Side-chain substitutions in a nanobody against an LSM domain-containing protein

The target is an LSM domain-containing protein, or possibly one domain of it, with this sequence: MQLKEYWGKKVFLESKNGKIFRGKVSDYVYPEDNENGKESIIIDAVGYEFPYEFYENDIKKIEIIN

The binder is a nanobody (VHH), numbered sequentially along its chain, which starts as: QLQLVESGGGLVQAGGSMRLSCAASGSITGLNMGWHRQAPGKQRELVAAISDRGTDYDDSVKGRFTISRDNTKNTVYLQMNSLKVEDTAVYYCARIDLRPDGASLYWGQGTQVTVSS

Structure prediction before any mutation:
């Protein structure tokens, strides 16, 4: 899965530990900017005070909405 | 890896003011950033956090400290006013990664702040 395709989109995301995040993918982090060498996305979700970061292995389900 | 370099620390008298800067080696847009401090013999503690949406402060610094950021310069600031001797510590800039299952912290080298009476 290429996380970069979600950058700037509004999404519904379910994490593997069952948490729900609904909001804008406000940023994309290139693999070379992460310690583990993998890409990630930043989601500014409704109901959360601060944005959260997701790697592919954090994600059970992600869908573009609106 | 994003590199963080703190500056602006030093000696200041109680009641005085000081501004710390944290230069990042790359973009901080979309990231959660913060300032932590470690006093002698104590654990490192969160002082302030900032995202693109808001800020949060430890109760001991509310009304005295202000965190801010300039995403075009990849820089985070901490304005410290009405300084007290108990604010003496090494201050660390941090990237705070909030994940579904926890948080990860990535620190700079720190800058010493010493408040004398």
């Amino acid at each position: 899965m290429q996380l970069k395709e979600y950058w700037g989109k509004k999404v519904f995301l379910e994490s593997k530990n069952g948490k729900i995040f609904r909001g804008k993918v406000s940023d994309y982090v290139y693999p070379e900017d992460n310690e583990n060498g993998k890409e990630s996305i930043i989601i500014d979700a409704v109901g959360y005070e601060f944005p959260y970061e997701f790697y592919e292995n954090d994600i059970k389900k992600i869908e573009i909405i609106n | 890896q994003l590199q963080l370099v703190e500056s602006g620390g030093g000696l200041v008298q109680a009641g005085g003011s000081m501004r710390l800067s944290c230069a990042a080696s790359g973009s901080i847009t979309g990231l959660n950033m913060g300032w932590h401090r470690q006093a002698p013999g104590k654990q490192r503690e969160l002082v302030a956090a900032i995202s693109d949406r808001g800020t949060d402060y430890d109760d001991s610094v509310k009304g005295r400290f202000t965190i801010s950021r300039d995403n075009t310069k990849n820089t985070v600031y901490l304005q410290m006013n009405s300084l007290k001797v108990e604010d003496t510590a090494v201050y660390y800039c941090a990237r705070i990664d909030l994940r579904p299952d926890g948080a990860s912290l990535y620190w700079g080298q720190g800058t010493q702040v010493t408040v004398s009476s």

The site on the target combines a nonpolar loop patch, F50 and P51, with the adjoining strand residues Y52, E53 and F54 and further acidic residues, including D44 and D58. All structures and outcomes here come from computational predictions of the interface, and none is measured. Each step alters the parent, meaning the best design so far.

1. Problem: Is complex formation with the target favoured or disfavoured by S51R+R99K? Solution: Strongly disfavoured, by prediction. In the parent, CDR2 residue S51 rests against target F50 and P51, while CDR3 residue R99 lies against target Y55 and forms a salt bridge with D58. The variant has no reliably modelled pose. Crowding at 51 or lysine's shorter reach at 99 could be responsible, but the pair cannot be separated.

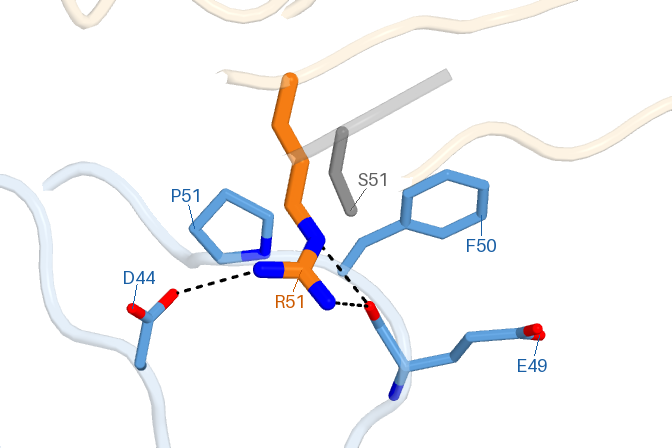
S51R near target D44, E49, F50 and P51, with the old side chain gray, the new one orange and target residues blue. Each close-up shows one of several predicted models, with close polar atoms joined by dashes; the description keeps to bonds found in a majority of the models.

2. Problem: Would the P100N variant outcompete the parent for the target? Solution: No, it is predicted to lose by a wide margin. In CDR3, P100 nestles against target S15, F54 and D58, and its backbone hydrogen-bonds to N17 and K19. With asparagine, the binder's placement becomes uncertain, perhaps because a flexible polar residue is a poor substitute for a rigid nonpolar ring.

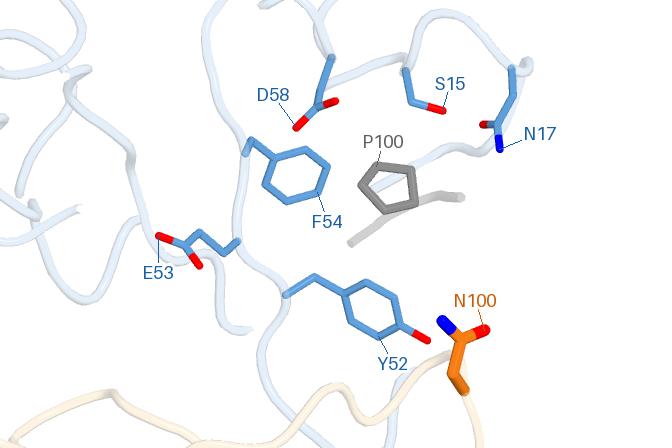
P100N, laid onto the parent's pose, near target S15, N17, F54 and D58.

3. Problem: L98N would impair recognition of the target. True? Solution: True, predicted recognition is severely impaired. CDR3 residue L98 contacts the rings of target F50 and Y52 and makes a backbone-to-backbone hydrogen bond with E53. No dependable complex emerges with asparagine, whose amide probably suits these aromatic neighbours poorly.

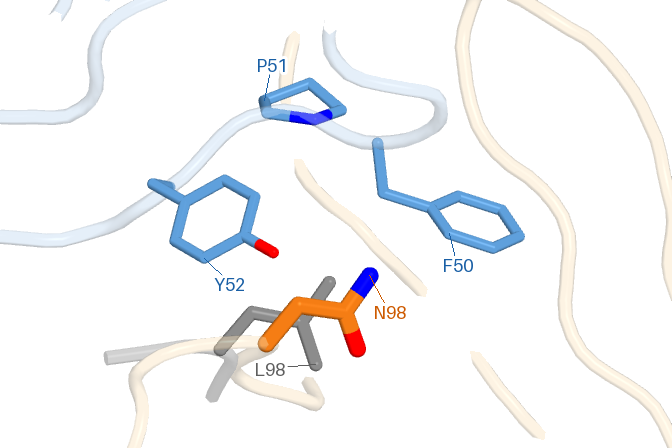
L98N beside target F50, P51 and Y52.

4. Problem: Might the R95Y+D97E variant be expected to bind the target more poorly? Solution: Yes, far poorer binding is expected. In CDR3, R95 hydrogen-bonds to target N34 and forms a salt bridge with E53, while the binder's D97 puts a negative charge near that same glutamate. The variant cannot be placed reliably. It removes the attractive charge and keeps the repulsive one, though neither substitution can be blamed alone.

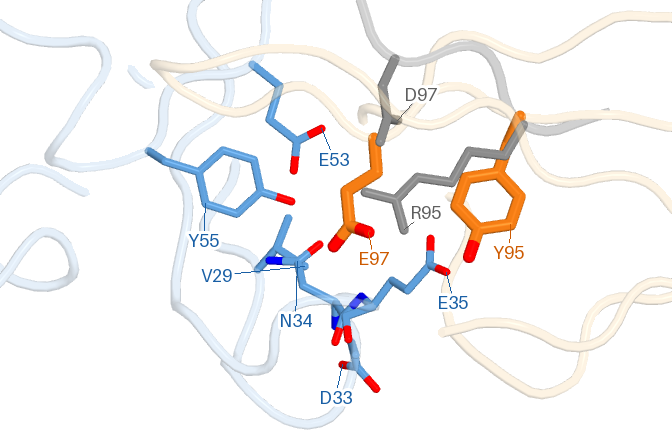
R95Y+D97E, laid onto the parent's pose, near target D33, N34, E53 and Y55.

5. Problem: What does R53G+R99G do to target engagement? Solution: Much weaker engagement is predicted. CDR2 residue R53 forms a salt bridge with target D44 and hydrogen-bonds to the backbone of A45, while the binder's R99 pairs with target D58. The glycines leave no trustworthy pose, plausibly because two long, positive side chains disappear together from an acidic site.

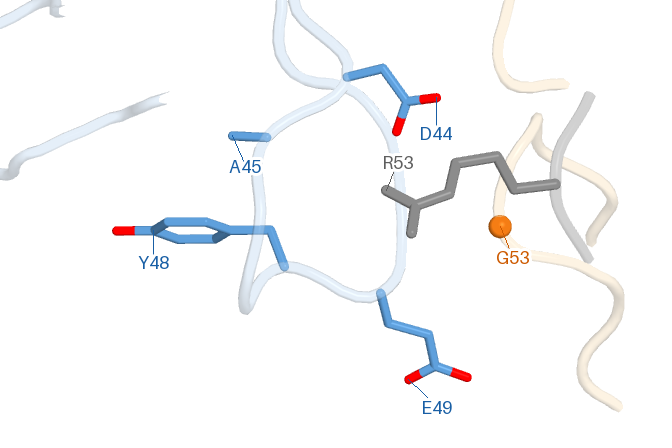
R53G, laid onto the parent's pose, near target D44, A45, Y48 and E49.

6. Problem: Is N32V a gain, a loss or neutral for binding? Solution: A predicted gain, and the variant becomes the parent. In CDR1, N32 touches target F50 and hydrogen-bonds to the backbone of P51. Valine gives up that bond and sits against both rings, suggesting that a compact nonpolar group suits this patch. The gain comes even though binder R53 loses its salt bridge to target D44.

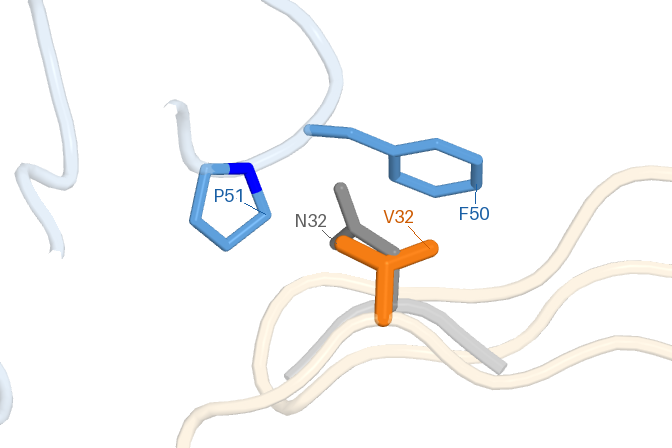
N32V beside target F50 and P51.

7. Problem: Does T29S favour or disfavour complex formation? Solution: Neither; predicted formation is about the same, so the parent stays. Threonine and serine at this CDR1 position both merely graze target D27, so threonine's extra methyl group appears to contribute little.

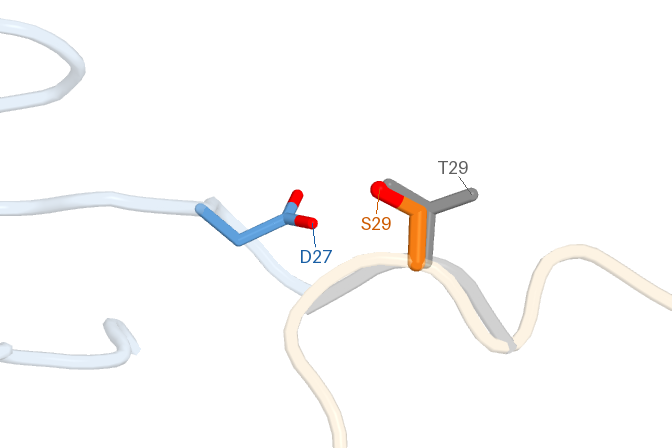
T29S beside target D27.

8. Problem: Would the V32G variant outcompete the parent? Solution: No, it is expected to lose heavily. Glycine removes the side chain that meets target F50 and P51, and no convincing complex is modelled. Lost nonpolar contact is a likely cause, and a looser CDR1 may add to it.

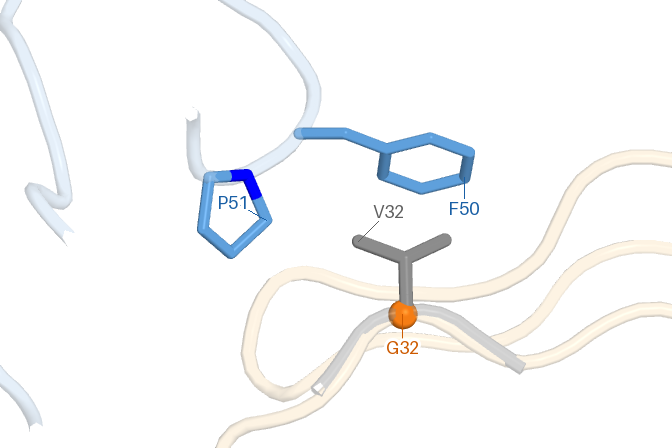
V32G, laid onto the parent's pose, beside target F50 and P51.

9. Problem: V32M would impair recognition of the target. True? Solution: True, according to the prediction. Methionine keeps valine's contact with target F50 but not with P51. Binder A49 and D56 also lose touch with target F50, and binder D97 with target E53, although R53 regains its salt bridge. The longer side chain may nudge the binder out of its close fit.

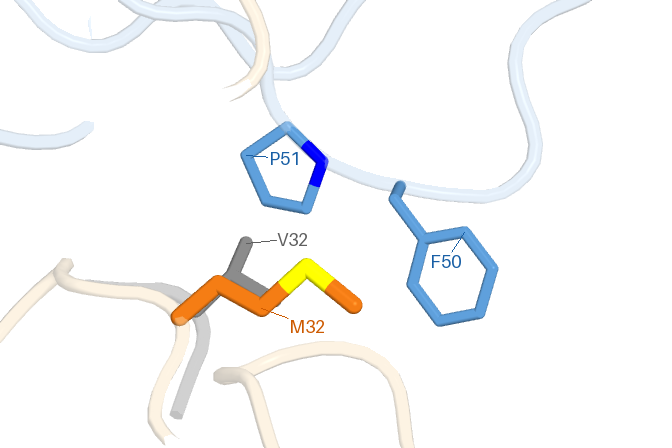
V32M beside target F50 and P51.

10. Problem: Might the R53Y variant bind more poorly? Solution: Yes, much poorer binding is expected. Even without its salt bridge, the parent's R53 leans on target D44 and P51 and hydrogen-bonds to the backbones of A45 and Y48. Tyrosine leaves the pose unresolved, presumably because a stiff, neutral ring cannot reproduce arginine's reach and hydrogen bonding.

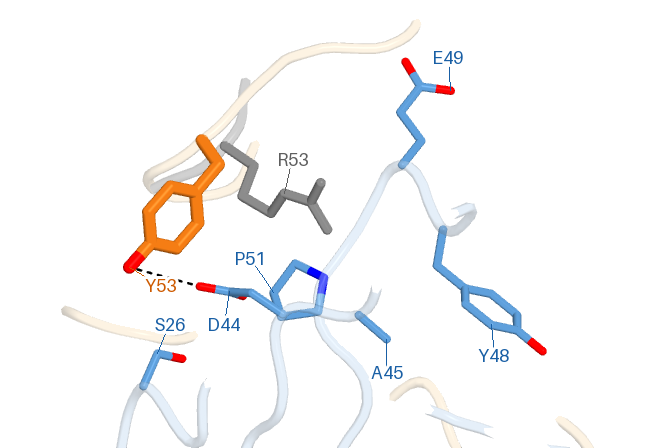
R53Y near target D44, A45, Y48 and P51.

11. Problem: What is the consequence of L98F+R99Y for target engagement? Solution: Far weaker engagement, as computed. The parent's L98 fits against target F50 and Y52, and its R99 meets target Y55 and D58. The variant has no credible pose to inspect. Added bulk and lost charge are both possible causes, and this step cannot distinguish them.

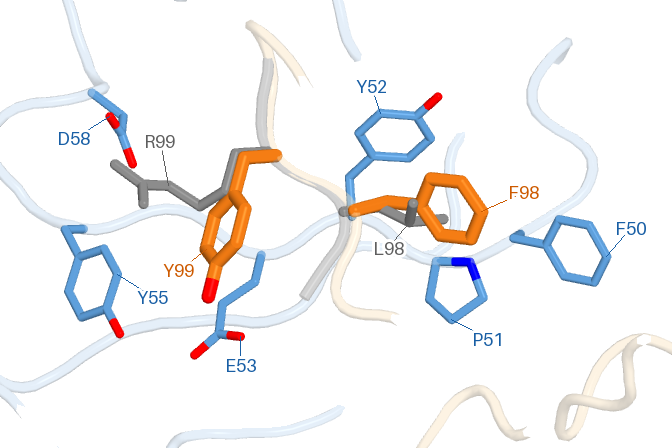
L98F+R99Y near target F50, Y52, Y55 and D58.

12. Problem: Is L98F alone a gain, a loss or neutral? Solution: A predicted loss, though milder than with R99Y added. Like leucine, phenylalanine touches target F50 and Y52 and keeps the backbone bond to E53. Binder D97 loses its contact with target E53, while binder G30, R53 and R99 gain interactions. These contacts do not readily explain the loss.

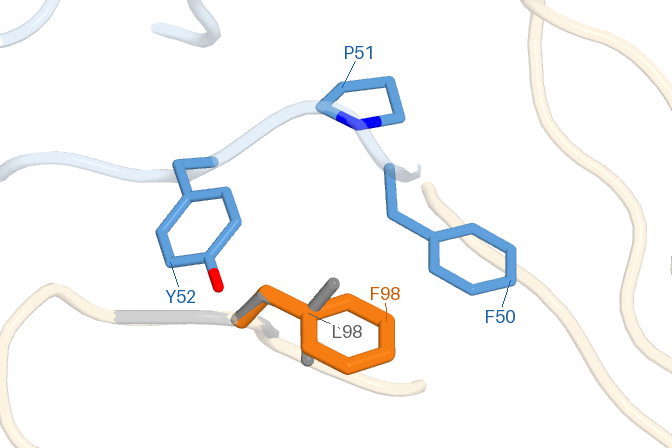
L98F beside target F50, P51 and Y52.

13. Problem: Is complex formation favoured or disfavoured by R99G alone? Solution: Disfavoured in the model. Arginine's contact with target Y55 and its salt bridge to D58 vanish, and glycine only brushes Y52 and E53. Binder R53 also parts from target P51. A new hydrogen bond from binder D101 to target N17 apparently cannot compensate.

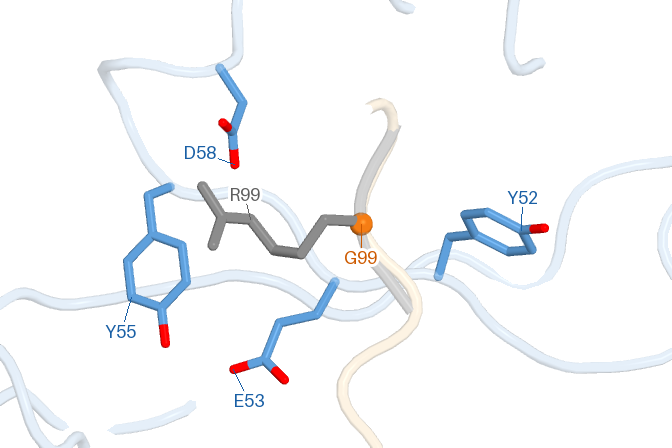
R99G near target Y52, E53, Y55 and D58.

14. Problem: Would the L98P variant outcompete the parent? Solution: No, it is predicted to fall far behind, with no settled pose. Proline lacks leucine's reach toward target F50 and Y52. It also restricts the backbone and has no amide hydrogen, which could disrupt the backbone pairing with target E53.

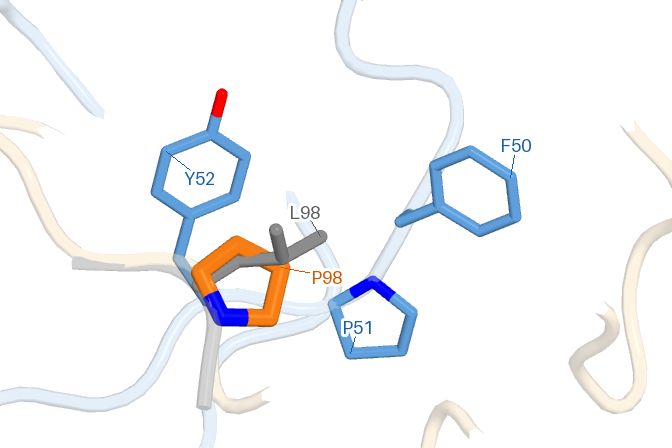
L98P beside target F50, P51 and Y52.

15. Problem: D97K would impair recognition of the target. True? Solution: Not true; predicted recognition improves, and D97K joins N32V in the parent. Aspartate holds a negative charge close to target E53. Lysine still lies against E53 and adds hydrogen bonds to target N34 and Y55. Relief of repulsion and the new bonds probably both help.

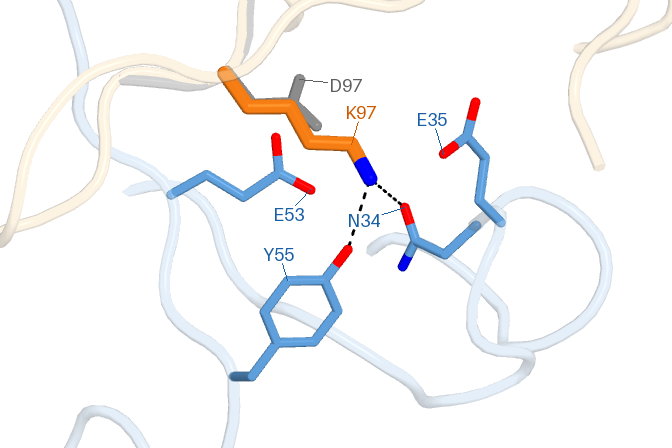
D97K near target N34, E35, E53 and Y55.

16. Problem: Might the P100G variant be expected to bind more poorly? Solution: Yes, poorer binding is expected. Glycine preserves the backbone hydrogen bonds to target N17 and K19 but loses proline's contacts with S15, F21, F54 and D58. The ring's fit therefore seems to matter, even though binder D101 no longer sits near the like charge of target D58.

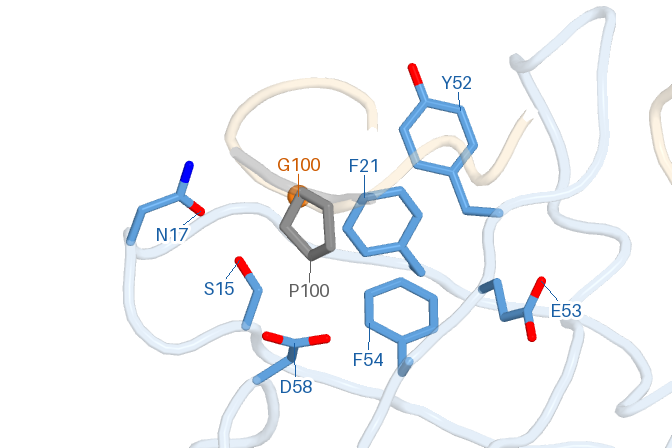
P100G near target S15, N17, F21, F54 and D58.

17. Problem: What does A49V do to target engagement? Solution: Essentially no change is predicted, and the parent keeps alanine. Either side chain at this CDR2 position touches target F50. With valine, binder V32 loses its own F50 contact and binder D56 approaches the like charge of target E49, so the extra bulk seems to rearrange contacts without net benefit.

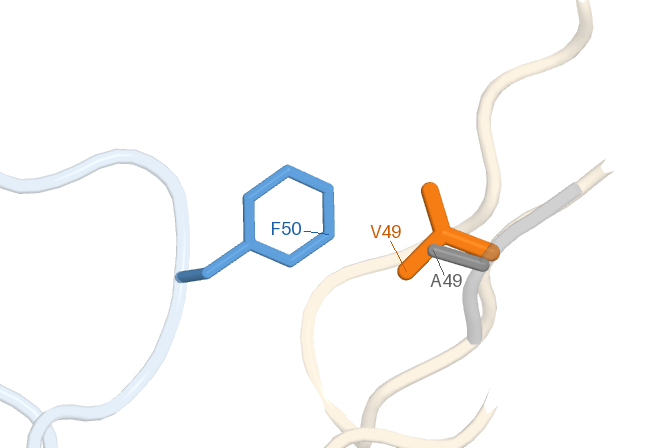
A49V beside target F50.

18. Problem: Is G54A+D56R a gain, a loss or neutral for binding? Solution: A predicted gain, and both CDR2 substitutions are kept. G54 scarcely reaches target F50, whereas alanine rests against it, and position 56 touches F50 before and after. Binder R53 recovers its salt bridge to target D44 while losing its bond to the A45 backbone. The added methyl group or the positive charge near an acidic surface could help, but neither is tested alone.

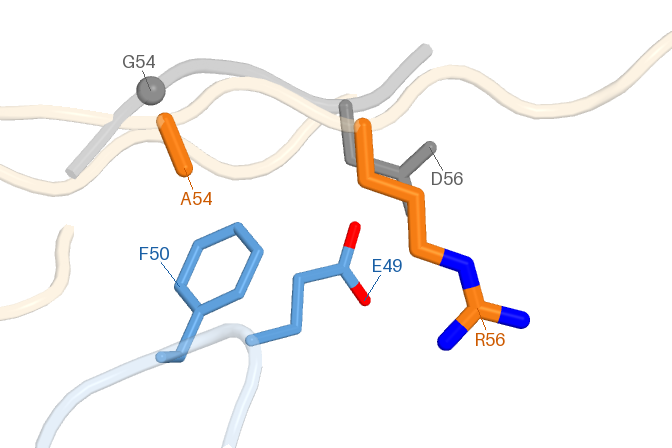
G54A+D56R beside target E49 and F50.

The best design overall carries N32V+G54A+D56R+D97K, has a confidently modelled interface and is predicted to bind far better than the start: QLQLVESGGGLVQAGGSMRLSCAASGSITGLVMGWHRQAPGKQRELVAAISDRATRYDDSVKGRFTISRDNTKNTVYLQMNSLKVEDTAVYYCARIKLRPDGASLYWGQGTQVTVSS

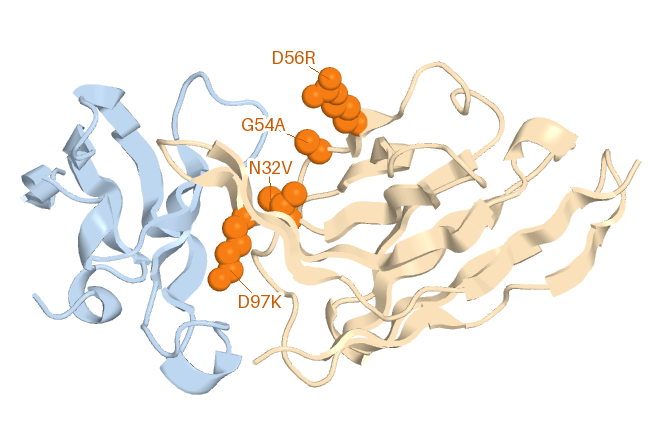
The whole final complex, with the target pale blue, the binder pale orange and side chains that differ from the start as orange spheres.

The predictions favour a binder that surrounds target F50 and P51 with compact side chains. Valine does best of those tried at binder position 32, alanine suffices at 49, and A54 with R56 is favoured as a pair. In CDR3, they favour leucine at 98 against target F50 and Y52, with its backbone paired to E53, and proline at 100 against target F21 and F54. Around this core they favour long, positive side chains: arginine at 53 near target D44, arginine at 99 near target D58, and lysine at 97 near target E53, where binder R95, never varied alone, also forms a salt bridge.

The predictions argue against glycine at binder positions 32, 99 and 100, asparagine at 98 and 100, proline at 98, tyrosine at 53 and a negative charge at 97. They also suggest that fit matters more than nonpolar bulk, since methionine at 32 and phenylalanine at 98 both fare worse than the smaller residues they replace.